# A Nanobody Against a Bacterial Monooxygenase

The target was a protein annotated as an antibiotic biosynthesis monooxygenase, from an Actinomycetota bacterium. Its binding site spanned a helical surface, an adjoining loop and nearby strands.

Target sequence: MIVSSVYRVNSDDVEEFYSLSKKWLSGLANLPGWISGNVARSVDEVDTWLINQNWVDAGSCRRGLSSSELRPTAFTLAKWMTSDVSTFETLITANTSGVVEFKSDRAFDADTFSLGNNNLDED

Starting nanobody: QVQLQESGGGLVQAGGSLRLSCVASGRISSDFLTVWFRQAPGKERKFVAAILDDMIDYAESVKGRFTISRDNAKNTVHLQMNSLKPEDTAVYYCHSLDLDEIKSYWGKGTQVTVSS

Folding the sequences together gives this model.
Amino acid sequence: MIVSSVYRVNSDDVEEFYSLSKKWLSGLANLPGWISGNVARSVDEVDTWLINQNWVDAGSCRRGLSSSELRPTAFTLAKWMTSDVSTFETLITANTSGVVEFKSDRAFDADTFSLGNNNLDED
Amino acid sequence: QVQLQESGGGLVQAGGSLRLSCVASGRISSDFLTVWFRQAPGKERKFVAAILDDMIDYAESVKGRFTISRDNAKNTVHLQMNSLKPEDTAVYYCHSLDLDEIKSYWGKGTQVTVSS
């Protein structure tokens, strides 16, 4: 499970945003199912920041992000949020140790069920 | 499925008041973080006020003049805007984050115009 959110942070707010986002990720990193995360500044767009998160599954992600202990930090960060929160099912993970693939519970069935290809087994 | 609709914008003289509403339709959730933003012509979108449970925050430029509140029975967040100034002229947007489903929604905005 990957979670992504984009923020607009003017120069006057950068120190506060940096401190709070570090605190937030540090708190999340102690929760069950956390894998990794990043706070990153755009090299291409002025005042644009990314927070990404990697969780083992959707359940752990939900429980972690709804943690009452971290809600005040999440609340404060929301004032800079400019995108929808984007959530992604992780299908392939790779690092220096190797590649892991995950089976999707979703949608690849559309490619297998057509008339003459994968979409035709539906009423 | 969930839709946000802002209302209550309009034209008002400086020193006047408006009450904005952000209504969520489609389902009831008690765990929404709602943020009001505003965007003046040619300017970037800026934070105005936020509410989650009993946590409330305001931009410094509106403290003491604006009050955010939540009506859980109607799935509605209000922004009471008093002592309005010409610099408050903007399109006002609500943004709600459902913390249980990890989904967010934006309204389409409502125009507020404050004449001097």
């Amino acid at each position: 499970m990957i979670v992504s959110s984009v923020y607009r942070v003017n120069s006057d707010d950068v120190e506060e945003f940096y401190s709070l986002s570090k605190k937030w990720l540090s708190g999340l990193a102690n929760l069950p199912g956390w894998i990794s995360g990043n706070v990153a500044r755009s090299v291409d767009e002025v005042d644009t920041w990314l927070i990404n998160q990697n969780w083992v599954d959707a359940g752990s992600c939900r429980r972690g992000l709804s943690s009452s202990e971290l809600r005040p930090t999440a609340f404060t960060l929301a004032k800079w949020m400019t995108s929808d929160v984007s959530t992604f099912e992780t299908l392939i993970t790779a690092n220096t140790s190797g590649v892991v693939e995950f089976k999707s519970d979703r949608a690849f069935d559309a490619d297998t069920f057509s008339l003459g290809n994968n979409n035709l087994d539906e009423d | 499925q969930v839709q946000l609709q802002e209302s209550g914008g309009g034209l008002v003289q400086a020193g006047g008041s408006l009450r904005l509403s952000c209504v969520a339709s489609g389902r009831i959730s008690s765990d929404f973080l709602t943020v009001w933003f505003r965007q003046a012509p040619g300017k970037e979108r800026k934070f105005v006020a936020a509410i989650l449970d009993d946590m409330i925050d305001y931009a410094e430029s509106v403290k003491g003049r604006f009050t955010i509140s939540r009506d859980n029975a109607k799935n509605t967040v209000h922004l009471q805007m008093n002592s309005l100034k010409p610099e408050d002229t903007a399109v006002y947007y609500c943004h709600s984050l459902d913390l249980d489903e990890i989904k967010s929604y934006w309204g389409k905005g409502t125009q507020v115009t404050v004449s001097s």

Numbering runs sequentially along each chain, without an antibody scheme. All structures and outcomes were computed, and none was tested experimentally. Mutations are always in the nanobody, and each variant was built on the current lead, the best design up to that point.

## I102V

In CDR3, Ile102 rested against the target's Leu65 and Thr87. I102V stood out as a probable gain in predicted affinity and became the current lead. Valine kept these contacts and added Arg62, suggesting that the shorter branched side chain seated more comfortably.

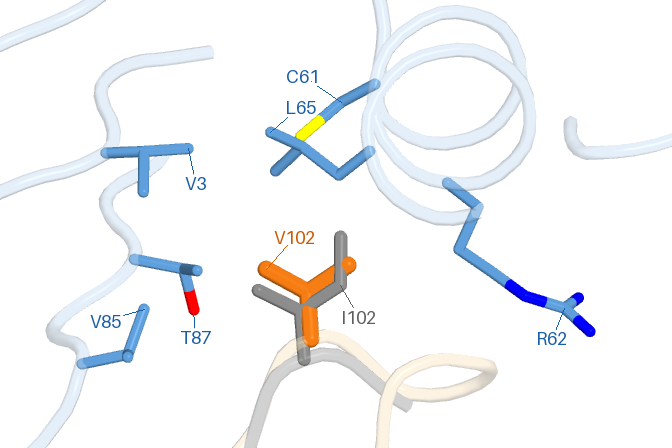
I102V near target Arg62, Leu65 and Thr87, with the old side chain gray, the new one orange and target residues blue. These views use one predicted model apiece and draw its polar contacts as dashes; the discussion ignores those that don't recur across predictions.

## L99W and D100E

CDR3's Leu99 and Asp100 only grazed the target around Arg62 and Ser66. After L99W and D100E, predicted affinity rose, and both were carried forward. Trp99 lay against the target's Trp24, Leu65 and Val85, while Glu100 stayed peripheral and the binder's Glu101 paired with target Arg62. Covering hydrophobic surface plausibly helped, although neither mutation was tested alone.

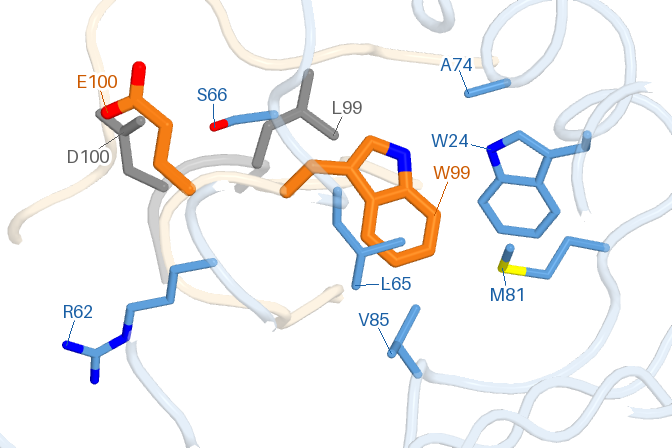
L99W and D100E with target Trp24, Arg62, Leu65, Ser66 and Val85.

## A50W and M55Q

In CDR2, Ala50 touched the target's Phe75, and Met55 covered Arg71, Pro72 and Phe75. The A50W/M55Q variant was expected to bind far less tightly than the current lead and was dropped. Trp50 met Lys79 instead, Gln55 found no stable partner, and CDR1 lost contact with Ala78. Added bulk, added polarity or both may have disturbed the fit around Phe75.

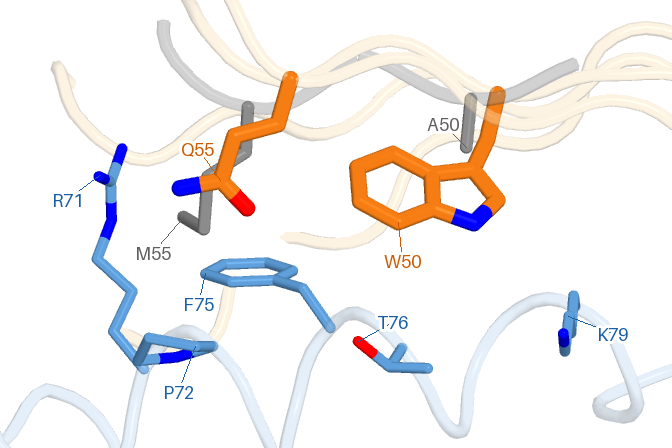
A50W and M55Q with target Arg71, Pro72, Phe75 and Lys79.

## M55A and L97Y

Met55 lay across the target's Arg71, Pro72 and Phe75, and CDR3's Leu97 against Met81. M55A with L97Y registered as much weaker in the prediction and was discarded. Ala55 reached only Phe75, Tyr97 shifted to Val85, and the binder's Trp99 lost Trp24. Reduced coverage and a displaced CDR3 could both have contributed.

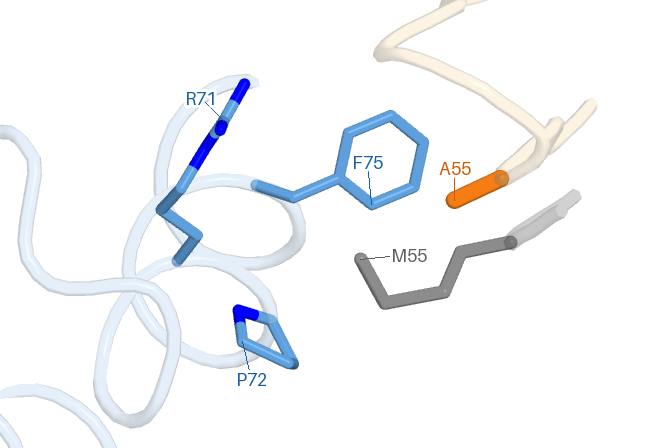
M55A with target Arg71, Pro72 and Phe75.

## W99L and V102I

Trp99 contacted the target's Trp24, Leu65 and Val85, while Val102 nestled among Val3, Cys61, Arg62, Leu65 and Thr87. With W99L and V102I, computed affinity fell, so the lead stood. Leu99 traded its packing for a backbone hydrogen bond to Ser66, and Ile102 missed Val3 and Cys61, consistent with poorer hydrophobic coverage.

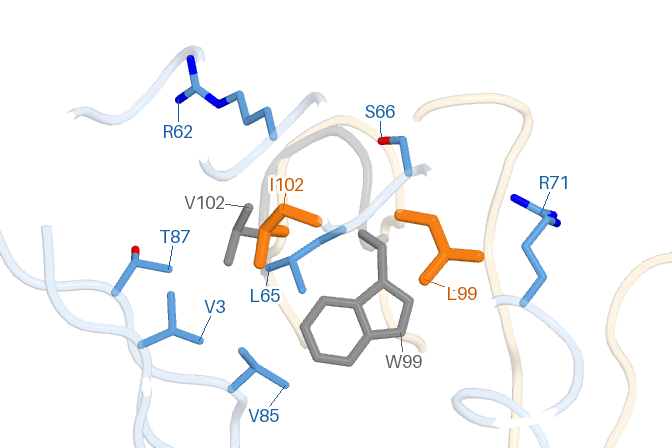
W99L and V102I with target Val3, Leu65, Ser66, Val85 and Thr87.

## V35A, L97Y and Y105H

CDR1's Val35 touched the target's Ala78, Leu97 touched Met81, and CDR3's Tyr105 skimmed Asp84. The V35A/L97Y/Y105H variant was predicted to bind less tightly and was set aside. Ala35 lost its partner, and His105 remained marginal. Tyr97 again moved to Val85, with loss of the binder's Trp99 contact to Trp24 and Glu101 salt bridge to Arg62, suggesting that tyrosine distorted CDR3.

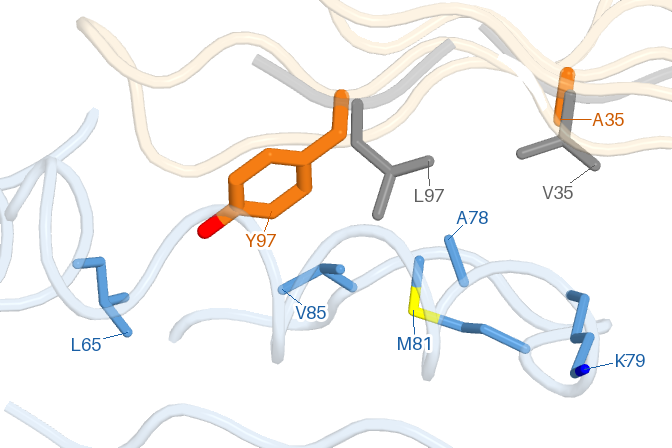
V35A and L97Y with target Ala78, Met81 and Val85.

## A50L and H95K

Ala50 adjoined the target's Phe75, and CDR3's His95 leaned on Met81. A50L with H95K looked indistinguishable from the lead in modelled affinity and was not adopted. Leu50 retained Phe75, and Lys95 hydrogen-bonded to the backbone of Met81 and Ser83. Lost packing on Ala78 and Val85 may have offset those bonds.

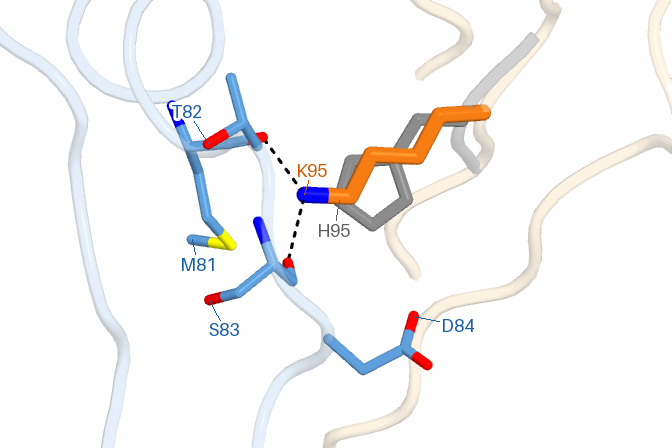
H95K with target Met81, Thr82, Ser83 and Asp84.

## V35M and W99L

Val35 sat against the target's Ala78, and Trp99 against Trp24, Leu65 and Val85. After V35M and W99L, predicted affinity declined, leaving the lead unchanged. Met35 kept Ala78, but Leu99 made only glancing contacts, and the binder's Phe37 moved from Lys79 to Thr82. Either the missing ring or this rearrangement could have been responsible.

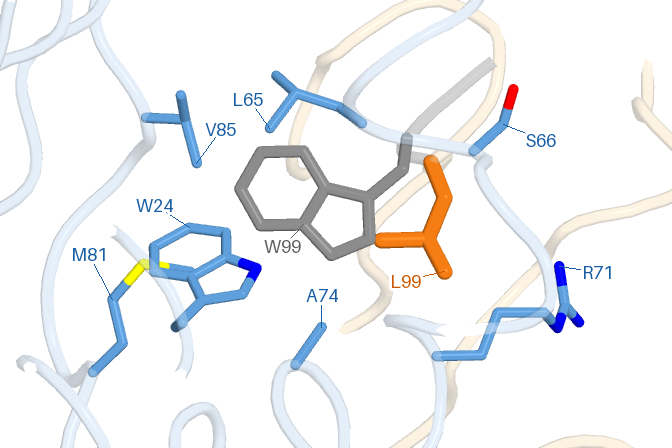
W99L with target Trp24, Leu65 and Val85.

## D31N, D57K and W99L

CDR1's Asp31 formed a salt bridge with the target's Arg71, CDR2's Asp57 touched Phe75, and Trp99 covered the Trp24 patch. The D31N/D57K/W99L variant was expected to bind much more weakly and was rejected. Asn31 hydrogen-bonded to Arg71, Leu99 made little contact, and Lys57 approached the target's Lys79. Repulsion between these lysines may have compounded the lost packing.

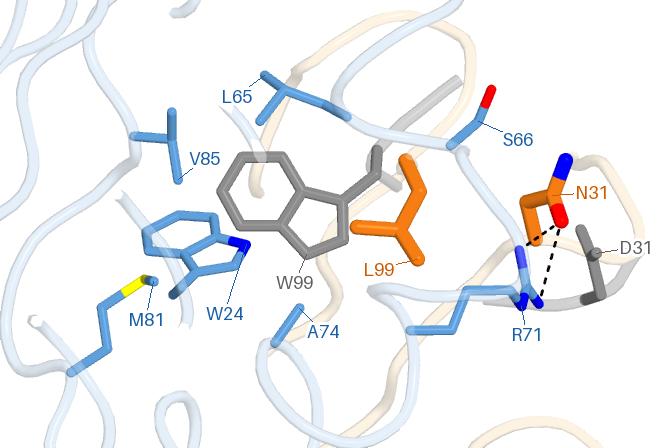
D31N and W99L with target Trp24, Leu65, Arg71 and Val85.

## V102W and S104Y

Val102 occupied its niche by the target's Val3 and Thr87, while CDR3's Ser104 hydrogen-bonded to Asp84 and the Val85 backbone. V102W with S104Y emerged as probably looser in the model and was not kept. Trp102 turned toward Trp24 and Leu65, apparently displacing the binder's Trp99 from Trp24. Tyr104 touched Met81 but lost serine's hydrogen bonds.

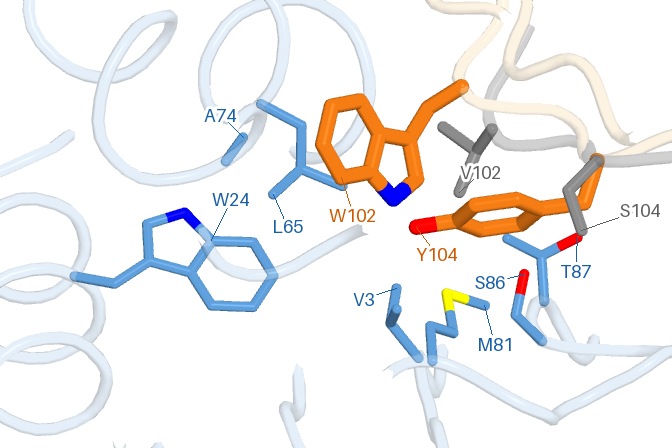
V102W and S104Y with target Val3, Trp24, Leu65, Met81 and Thr87.

## I56V

CDR2's Ile56 merely brushed the target's Phe75. After I56V, computed affinity held level, and the lead stayed. Valine was equally peripheral, so the removed methyl group probably contributed little.

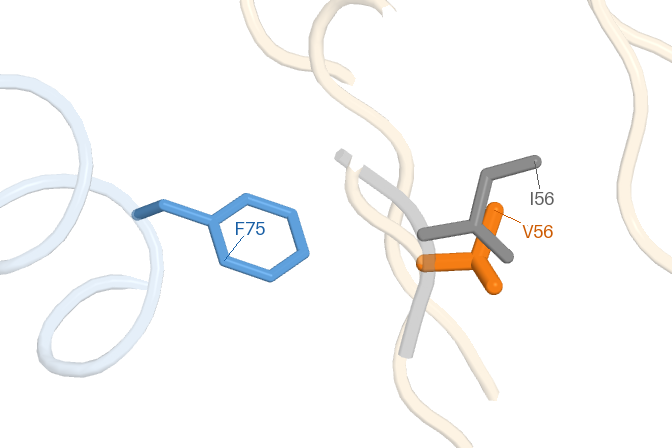
I56V with target Phe75.

## L33I and W99L

CDR1's Leu33 contacted the target's Phe75 and Ala78, and Trp99 contacted Trp24, Leu65 and Val85. The L33I/W99L variant was predicted to bind about as well as the lead, which was retained. Ile33 additionally reached Ala74, while Leu99 again made only light contact. Better helix packing may have compensated for the missing tryptophan.

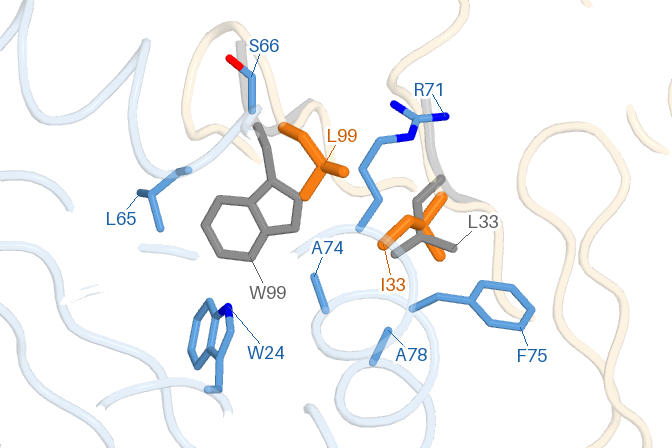
L33I and W99L with target Trp24, Leu65, Ala74, Phe75 and Ala78.

## D31G, L33I and L97V

Asp31 paired with the target's Arg71, Leu33 touched Phe75 and Ala78, and Leu97 touched Met81. D31G, L33I and L97V together registered as probably tighter in the prediction and became the current lead. Gly31 gave up the salt bridge, Ile33 added Ala74, and Val97 kept Met81. The binder's Asp57 also gained a salt bridge to Lys79, and Glu100 settled against Ser66. A closer overall fit seemed likely, though no single mutation could be credited.

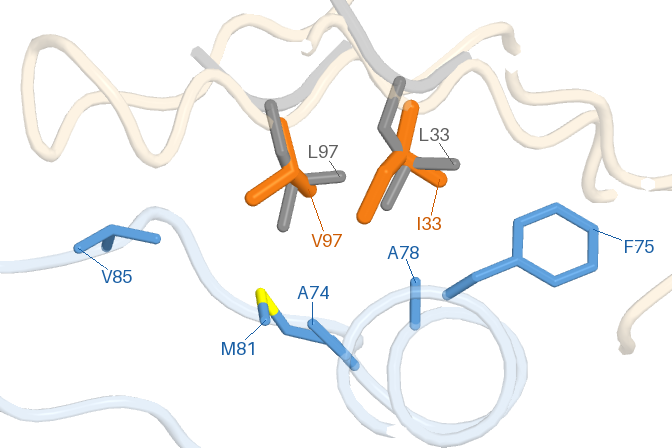
L33I and L97V with target Ala74, Phe75, Ala78 and Met81.

## S30R, I51W and S104R

CDR1's Ser30 made a backbone hydrogen bond to the target's Arg71, CDR2's Ile51 grazed Phe75, and Ser104 bonded to the Val85 backbone. After S30R, I51W and S104R, predicted affinity dropped sharply, and none was kept. Arg30 had no lasting contact, Trp51 stayed marginal, and Arg104 lay on Met81 and Val85 without the hydrogen bond. Its bulk may have crowded CDR3, where Val97, Trp99 and Val102 all lost contacts.

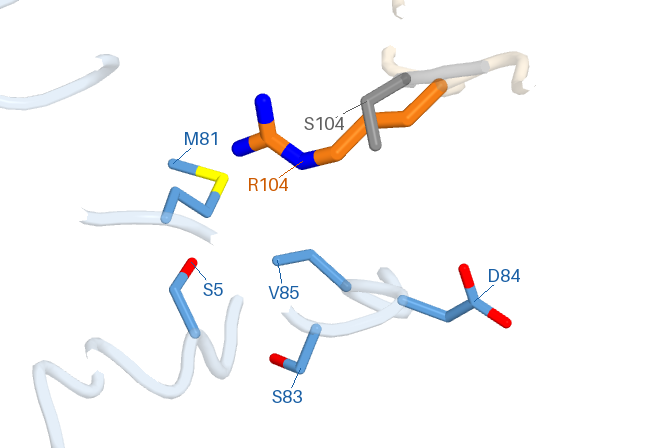
S104R with target Met81, Asp84 and Val85.

## S30D

Ser30 engaged the target's Arg71 through a backbone hydrogen bond. The S30D variant was expected to match the lead's affinity and was not carried forward. Aspartate only skirted Arg71 and formed no salt bridge, suggesting that the original bond mattered little.

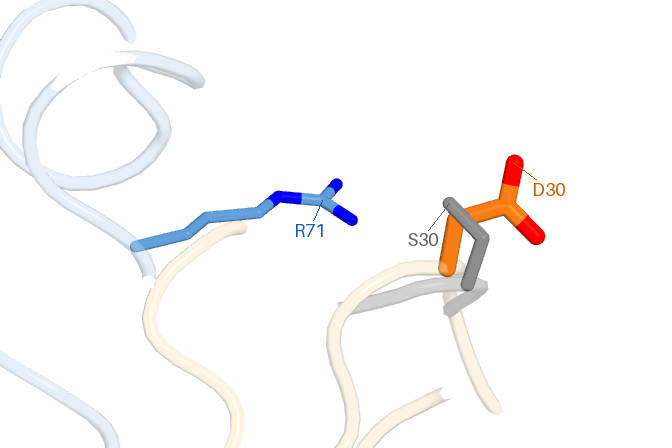
S30D with target Arg71.

## K103V

CDR3's Lys103 lay at the fringe of the target's Val85. K103V appeared equivalent in predicted affinity, and the lead remained. Valine made no firmer contact, so the added hydrophobicity probably went unused.

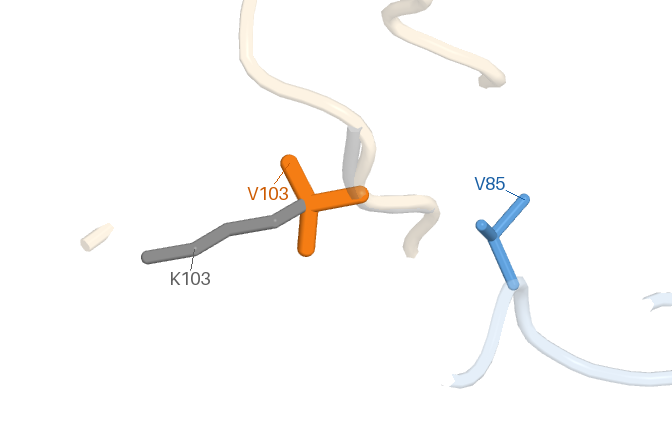
K103V with target Val85.

## The Resulting Design

The best design carried D31G, L33I, L97V, L99W, D100E and I102V. Its interface was modelled with confidence, and it was predicted to bind far better than the starting nanobody.

Final sequence: QVQLQESGGGLVQAGGSLRLSCVASGRISSGFITVWFRQAPGKERKFVAAILDDMIDYAESVKGRFTISRDNAKNTVHLQMNSLKPEDTAVYYCHSVDWEEVKSYWGKGTQVTVSS

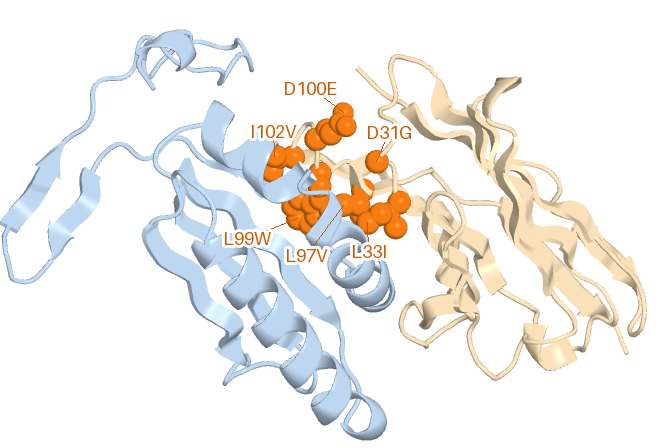
The final complex, with the target pale blue, the nanobody pale orange and side chains differing from the start as orange spheres.

## What the Target Wants

The predictions favored close hydrophobic packing in two regions. On the target's Ala74, Phe75 and Ala78, that meant the binder's Ile33, Val35, Leu52 and Met55, with a small or aliphatic residue at 50. In CDR3, they favored tryptophan at 99 over the target's Trp24, Leu65 and Val85, valine at 102 between Val3 and Arg62, and a compact aliphatic residue at 97 against Met81.

Polar support came from the binder's Asp53, Asp57 and Glu44, paired with the target's Arg71, Lys79 and Arg8 respectively, and from Ser104 bonding to the Val85 backbone. The binder's Phe37 and Phe47 packed against Lys79, and Trp106 engaged Thr82 and Asp84. The salt bridge from position 31 appeared dispensable.

The predictions disfavored variants with large aromatics at 50, 97 or 102, bulky replacements for Ser104, a shortened or polar residue at 55, or positive charge facing the target's Lys79. These cautions are inferences, since each came from combined mutations.